# Tuning a nanobody against Gimesia MoeZ

The target is the putative adenylyltransferase/sulfurtransferase MoeZ from Gimesia: MKWTCAVVFTLLITSMGFAVEHTKDSLATIKKNVESKKAVLVDVREKGEWDAGHVKGAIFLPLSSLQDGITAAEQKKLPQDKVVYLHCAVGFRAKIAASLLKKYNDKVRPLPQGYEELIESGFQKSK

The starting binder is a 126-residue nanobody: QVQLVESGGGLVQAGGSLRLSCAVSGRTSSINYLGWFRQAPGKEREFVATISTITGVTLYADSVKGRFTISRDTAKNMVFLQMNSLKIEDTALYYCAVLNPEKIRDRNYASGVDYWGQGTQVTVSS

Computed backbone of the complex, before any changes:
């Protein structure tokens, strides 16, 4: 009885190598969920990219910071009760970030769309 | 400044396996991602797999998930691609690469490659 649960739990814990797949949520759904505060949008690009332009209201959480070890402060930026959409320039870094974050938050969803596509689809740019 | 030398390609029947190797030399201290790309005749070079030298996180192209495994031997500066359940569609020239994710701007991810190997041919027959 307890042994079966331990084996299943161990396999889930040791699956850090599994890639998190890009979300199939449409950009319209993502925008609606973020605007209604059912979701947050997280930008995993680096500071230079963020300073050059980012989506209004996005949370800055660069991949380089996550790769150095995920701090308690970084974990607290991510709500546990909302969908957490991750984006970067083209979706590659978003999947890496999702893979690093998934053991702390089971609601992370990496986007296949990057910053430019988000802006082109109507997300508001922050200044 | 970085040299990448692939080996282990060859002719294999569909359903078979091959293991590709890549020897990495030169200025390796700034390499954060190593990976494999492939180019089939008449097609663009496409991403296959990558591994982080910092975290060990791996990513795979959808077409190879569950069949291919990327790994490293850090002590020997080697990167490997274990290819199982090979299909005719896997026939391609396979390249080892140093990838910088910050540079990626295309859907094939090749725009993010800092260094390419010479390639090793994999041919899958029926």
């Amino acid at each position: 009885m307890k042994w079966t649960c331990a084996v299943v739990f161990t396999l889930l814990i040791t699956s850090m190598g599994f890639a998190v797949e890009h979300t199939k949520d449409s950009l319209a759904t993502i925008k609606k969920n973020v605007e209604s505060k059912k979701a947050v949008l997280v930008d995993v690009r680096e500071k230079g990219e963020w300073d050059a332009g980012h989506v209004k209201g996005a949370i800055f959480l660069p991949l380089s910071s996550l790769q150095d070890g995920i701090t308690a402060a970084e974990q607290k930026k991510l709500p546990q009760d909302k969908v957490v959409y991750l984006h970067c320039a083209v979706g590659f870094r978003a999947k890496i970030a999702a893979s690093l974050l998934k053991k702390y938050n089971d609601k992370v969803r990496p986007l296949p769309q990057g910053y430019e596509e988000l802006i082109e689809s109507g997300f508001q740019k922050s200044k | 400044q970085v040299q990448l030398v692939e080996s282990g390609g060859g002719l294999v029947q569909a359903g078979g396996s091959l293991r590709l190797s890549c020897a990495v030399s030169g200025r390796t201290s700034s390499i954060n991602y190593l990976g494999w790309f492939r180019q089939a005749p008449g097609k663009e070079r496409e991403f296959v797999a990558t591994i982080s030298t910092i975290t060990g996180v791996t990513l795979y192209a959808d077409s190879v998930k569950g069949r291919f495994t990327i790994s490293r031997d850090t002590a020997k500066n080697m990167v490997f691609l274990q290819m199982n359940s090979l299909k005719i569609e896997d026939t391609a020239l396979y390249y080892c690469a140093v990838l910088n994710p910050e540079k990626i701007r295309d859907r094939n991810y090749a725009s993010g490659v800092d260094y390419w190997g010479q390639g090793t041919q994999v041919t899958v027959s029926s």

The site centers on a hydrophobic helical patch, target F92, I96 and L100, bordered by charged and polar residues such as E46, E49, Q67, R93 and K95. The nanobody meets it with its three binding loops, CDR1 to CDR3, and some framework. Numbering is sequential along each chain and follows no antibody scheme.

All structures and binding effects here are predicted rather than measured. Each round applies swaps to the parent sequence, the best design so far. Because swaps arrive together, explanations involving any single one are inferences.

## Round 1

Y33F + I104V + R105T comes out far behind in the prediction. In CDR1, F33 lacks the hydroxyl to hydrogen-bond with target Q67. In CDR3, the shorter V104 loses target F92, and T105 gives up the salt bridge to target E49. The pose shifts, and the starting design remains the parent sequence.

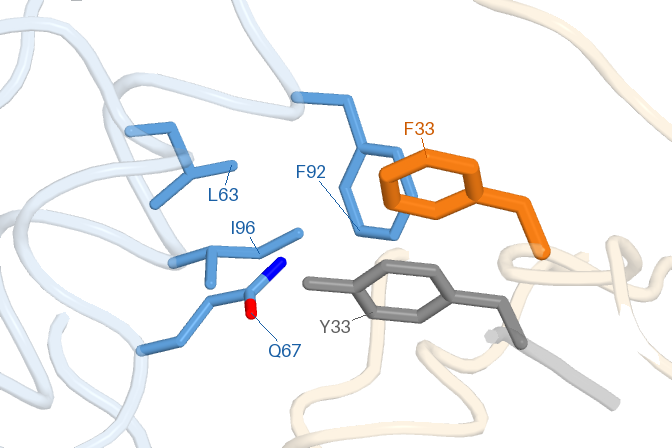
Y33F is shown with target L63, Q67, F92 and I96, with the old side chain gray, the new one orange and the target's residues blue. The close-ups each come from a single predicted structure, whose polar contacts are dashed; the discussion ignores those that don't recur across predictions.

## Round 2

I31R + V57I + D106S is a better predicted binder. R31 gives CDR1 a new foothold against target S64 and a salt bridge to target D68. In CDR2, the larger I57 adds target A19, while CDR3 position 106 still only grazes target V90. As the pose shifts, binder T58 forms backbone hydrogen bonds with target G17 and A19, which may also help. All three swaps carry forward.

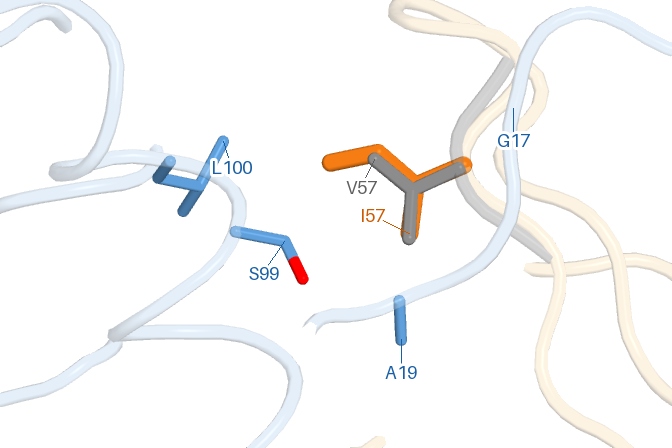
V57I appears with target A19, S99 and L100, the old binder overlaid on the new pose.

## Round 3

R31Y + R105V + R107K falls far behind in the prediction. Neutral side chains at binder positions 31 and 105 lose the salt bridges to target D68 and E49. K107 in CDR3 gains one with target E117, apparently too little compensation.

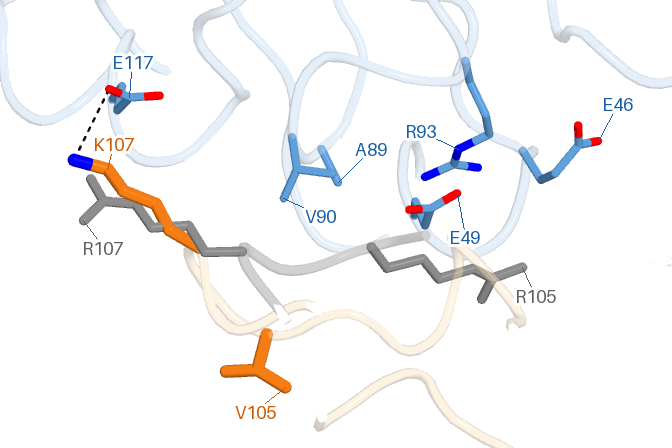
R107K and R105V are shown with target E49, V90, R93 and E117.

## Round 4

R31L + I51K + L59D makes a much poorer predicted binder. In CDR2, D59 pairs with target K95 but loses target A19 and I96, suggesting that charge suits this greasy patch poorly. Binder L31 loses the bridge to target D68, and K51 makes no lasting contact.

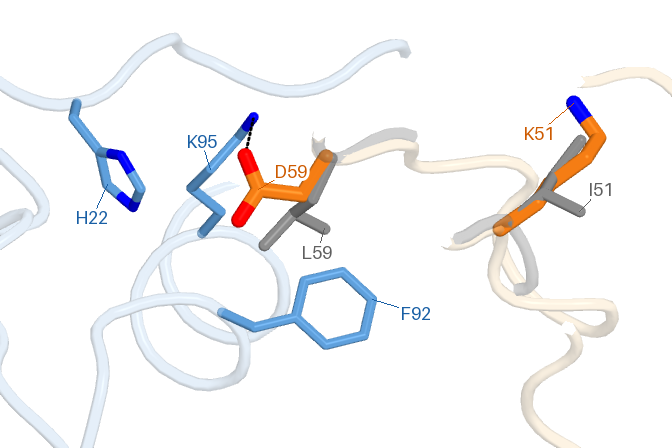
L59D and I51K appear with target H22, F92 and K95, the old binder overlaid on the new pose.

## Round 5

With G56A + R105N + Y109R, predicted binding is far poorer. CDR3 loses both its salt bridge to target E49 and the ring resting on target F92. The nanobody shifts, also separating binder R31 from target D68, so the disruption extends to unchanged positions.

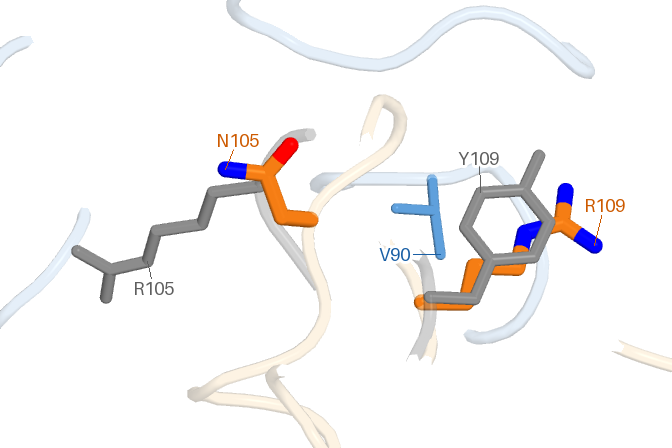
R105N and Y109R appear with target V90, the old binder overlaid on the new pose.

## Round 6

G56F + T58E + P101A comes out behind in the prediction. Binder position 58 loses its backbone bonds to target G17 and A19, perhaps because the larger side chains keep the two backbones apart. In CDR3, A101 meets target F92 and R93 instead of I96.

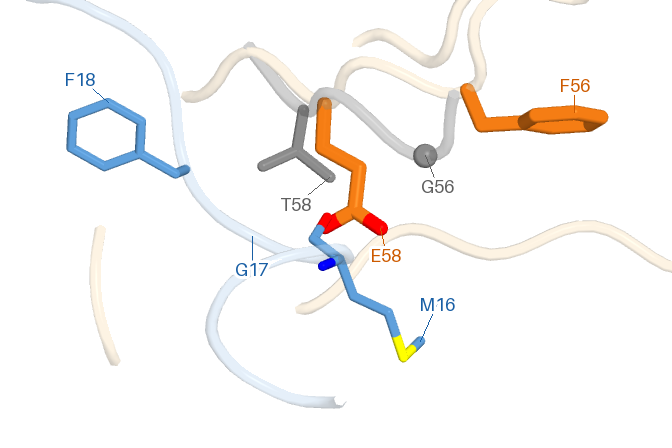
T58E and G56F are shown with target M16, G17 and F18.

## Round 7

R31G + G56N + R107G is a far poorer predicted binder. Glycine has no side chain to replace either arginine, so binder position 31 loses target S64 and D68, and position 107 loses target V90. Binder N56 finds no stable partner.

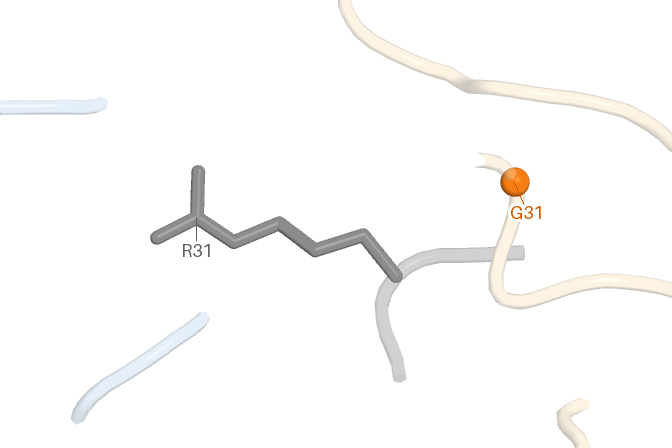
R31G is shown with the old binder overlaid on the new pose and no target residue near enough to draw.

## Round 8

Y33F + E102L + R105T comes out ahead in the prediction and becomes the parent sequence. In CDR3, E102 sits near the like charge of target E46. Leucine packs against that residue while keeping target L63 and S64, plausibly relieving repulsion at the cost of a hydrogen bond to target Q67, which binder R31 now engages. F33 stays on target I96, and T105 gives up the bridge to target E49.

Y33F and R105T also appear in round 1, which points toward E102L as the helpful swap, though the differing backgrounds prevent a firm assignment.

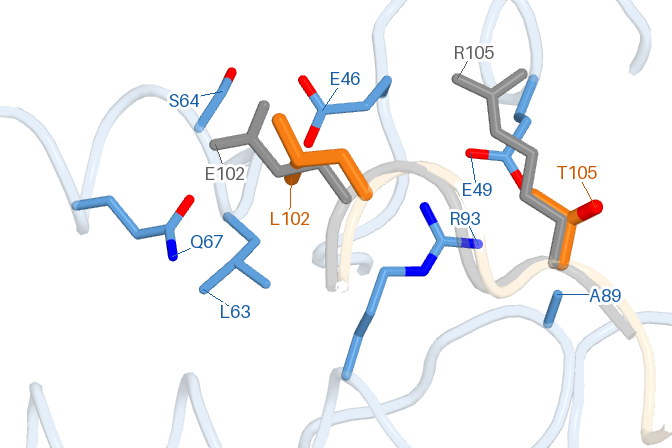
E102L and R105T are shown with target E46, E49, L63, S64 and R93.

## Round 9

T50I + L59K + L102I lands far behind in the prediction. Binder K59 retains only target F92, possibly because its charge is unwelcome near target K95. The differently branched I102 loses target L63. In CDR2, I50 gains packing against target F92 without rescuing the set.

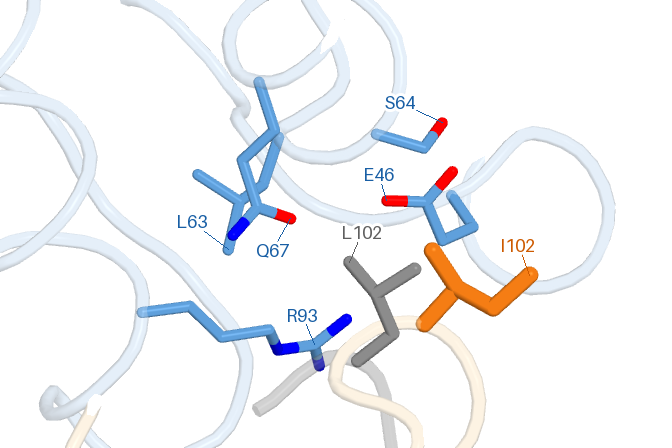
L102I is shown with target E46, L63 and S64.

## Round 10

L102Y + T105Y + Y109M yields a much poorer predicted binder. Y102 leaves target E46 and hydrogen-bonds to target Q67, which binder R31 releases. M109 still touches target F92, though perhaps less snugly than a ring, and Y105 only skims the surface.

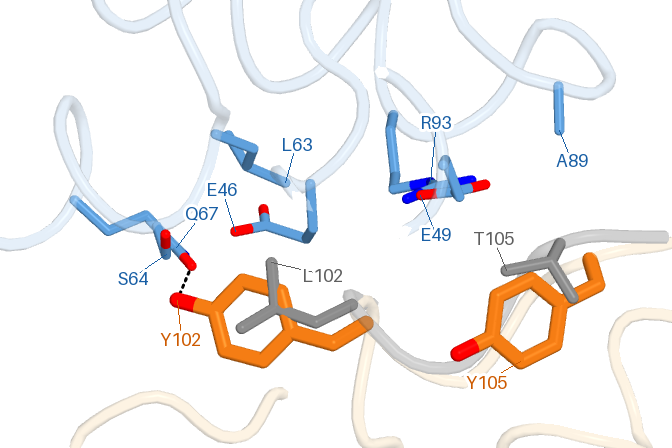
L102Y and T105Y are shown with target E49, L63, S64 and Q67.

## Round 11

For F33W + G56D + L59N, the prediction is far poorer. Binder N59 trades broad packing across target A19, F92, K95 and I96 for a hydrogen bond to K95, probably a bad exchange. Binder D56 also loses glycine's backbone bond to target G17, while W33 keeps target I96.

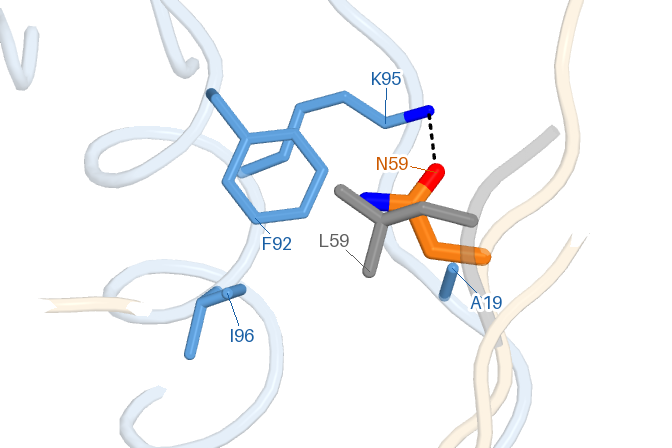
L59N is shown with target A19, F92, K95 and I96.

## Round 12

F33Y + L102F + R107K trails far behind in the prediction. Binder F102 loses target L63 and S64, suggesting that shape matters here as well as hydrophobicity. K107 preserves the salt bridge to target E117 but leaves target V90 for the backbone of target P112.

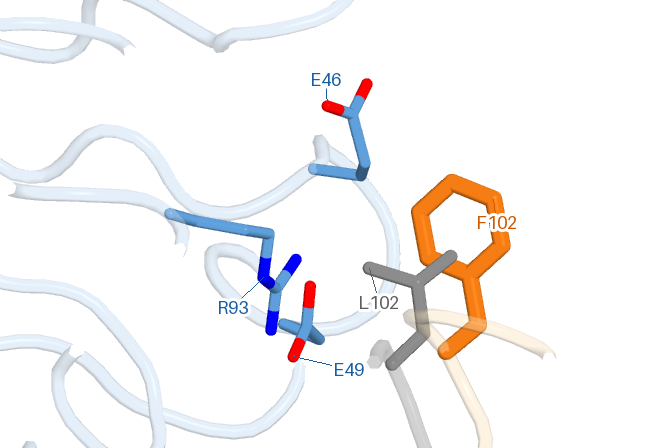
L102F appears with target E46, E49 and R93, the old binder overlaid on the new pose.

## Round 13

F33Y + P101V + R107Y comes out about level in the prediction, and the parent sequence stays. Binder Y33 and V101 both keep target I96, and V101 adds target F92. That may offset the losses at binder Y107, which rests on target V90 without arginine's hydrogen bond or salt bridge.

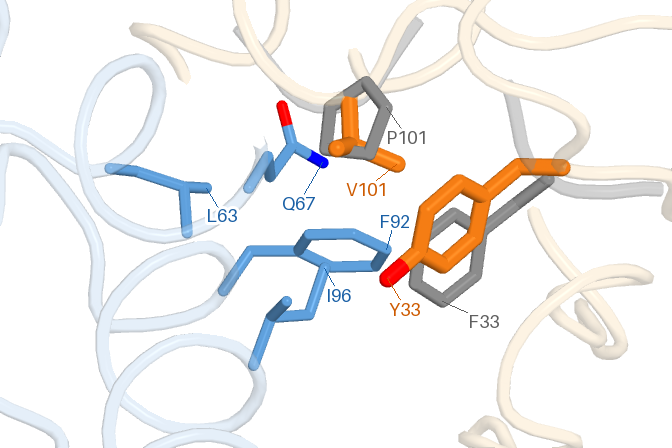
P101V and F33Y are shown with target Q67, F92 and I96.

## Round 14

P101E + L102Y + R107N is a far poorer predicted binder. No reliable pose emerges, so contacts cannot explain the result. Plausible liabilities are a charge where proline meets target I96 and the removal of the positive partner for target E117.

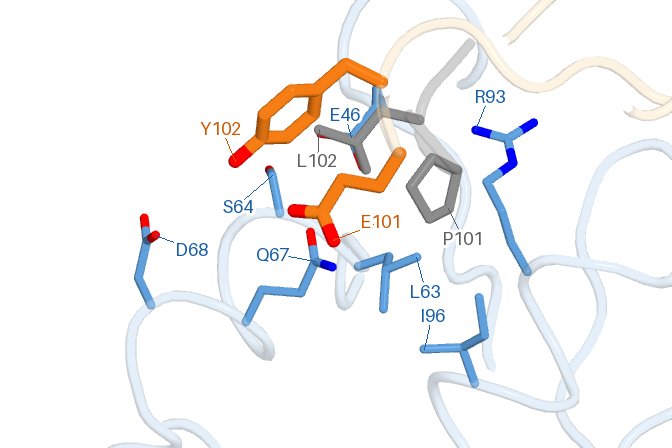
L102Y and P101E appear with target E46, L63 and I96, the variant overlaid on the earlier design's pose.

## Round 15

The prediction puts R31K + T50F + S106K behind. Binder K31 keeps target Q67 and D68 but loses S64, so lysine reproduces only part of arginine's role. F50 and K106 offer little contact, and binder L59 slips off target K95.

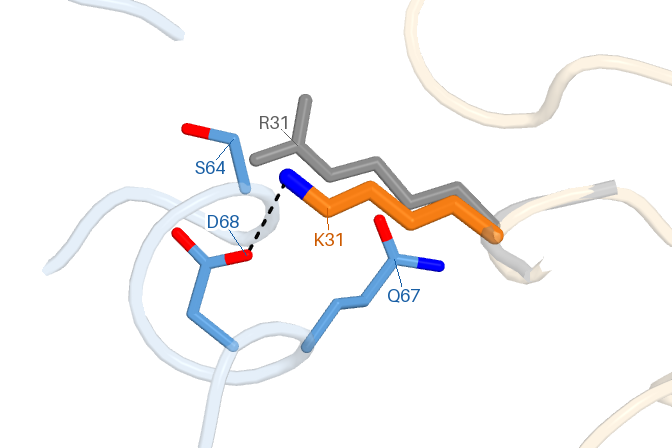
R31K is shown with target S64, Q67 and D68.

## Round 16

R31N + G56A + L99Q comes out far behind in the prediction. The short, neutral N31 loses target D68, and A56 loses the backbone bond to target G17, perhaps because that bond benefits from glycine's flexibility. In the shifted pose, CDR3's Q99 has no lasting contact.

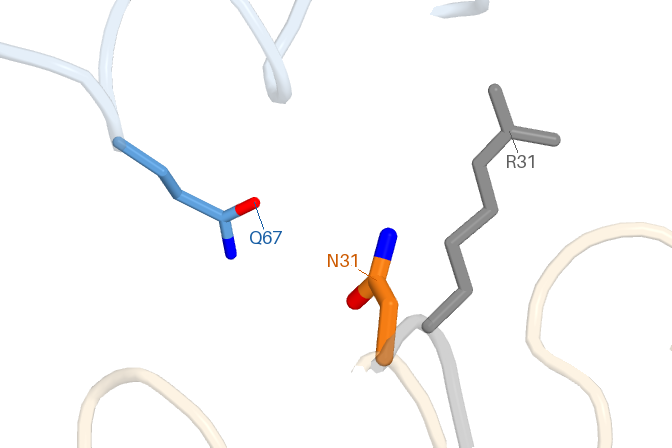
R31N appears with target Q67, the old binder overlaid on the new pose.

## Round 17

F33L + G56W + I57Y gives a much poorer predicted binder. W56 exchanges the backbone bond to target G17 for packing on target S15, while Y57 gains target I96 but loses A19 and L100. Large rings may crowd this stretch of CDR2. Binder position 33 moves from target I96 to F92.

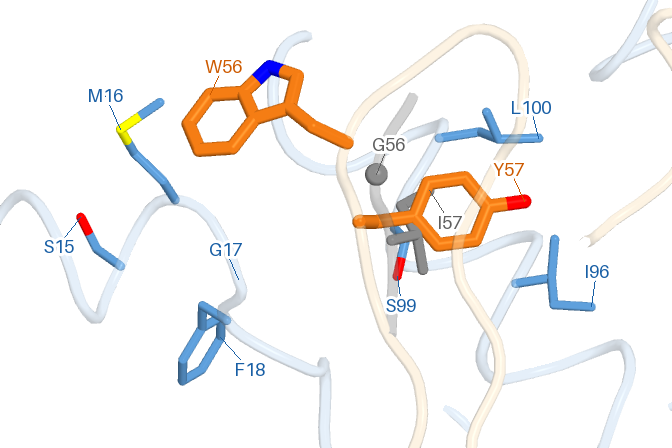
I57Y and G56W are shown with target S15, G17, I96 and S99.

## Round 18

R31I + I57L + L59I is about even in the prediction and is not carried forward. Binder I31 loses arginine's contacts, and I59 covers less of the target. However, L57 spreads over target F18, A19 and V20, and binder G56 and T58 bond to the backbone of target F18, which may compensate.

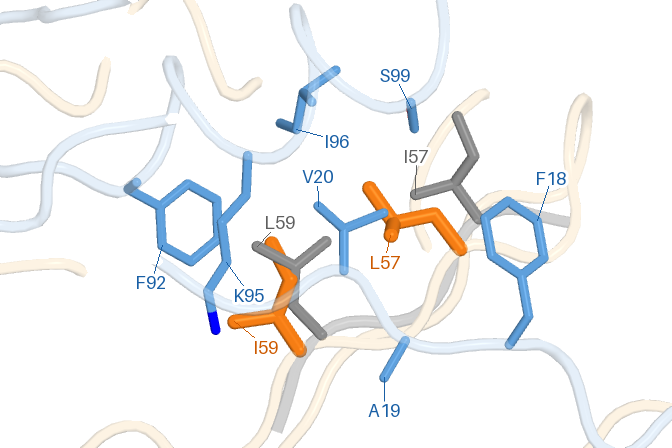
I57L and L59I are shown with target F18, A19, V20, F92 and K95.

## The resulting design and what the target wants

The best design comes from round 8. It carries I31R + Y33F + V57I + E102L + R105T + D106S and is a far better predicted binder than the start, with a confidently modelled interface.

Final sequence: QVQLVESGGGLVQAGGSLRLSCAVSGRTSSRNFLGWFRQAPGKEREFVATISTITGITLYADSVKGRFTISRDTAKNMVFLQMNSLKIEDTALYYCAVLNPLKITSRNYASGVDYWGQGTQVTVSS

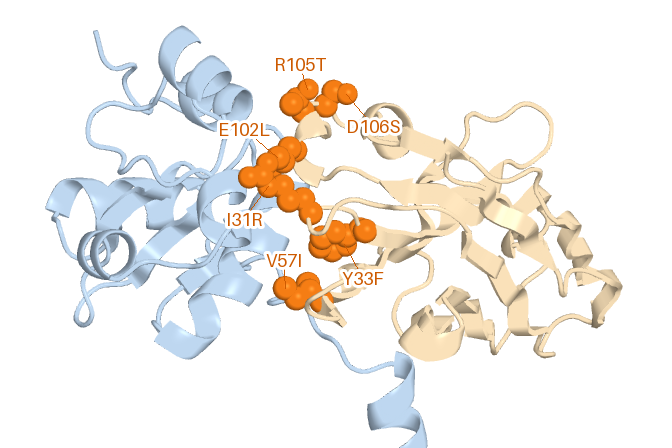
The final complex shows the target in pale blue, the binder in pale orange and the side chains that differ from the start as orange spheres.

The predictions favor hydrophobic cover over target F92, I96 and L100, supplied by aromatic binder residues F33, F47 and Y109 and aliphatic I57, L59, P101 and I104. They also favor leucine at binder position 102, beside target E46 and L63, and glycine at 56, where CDR2 pairs with the backbone of target G17 and A19.

At the rim, the predictions favor arginines at binder positions 31 and 107, facing target D68 and E117, although each is replaceable in a set that gains contacts elsewhere. They argue against charged or polar residues at binder position 59, any tested replacement of G56 or Y109, and rings or isoleucine at 102, bearing in mind that none of these swaps is tested alone.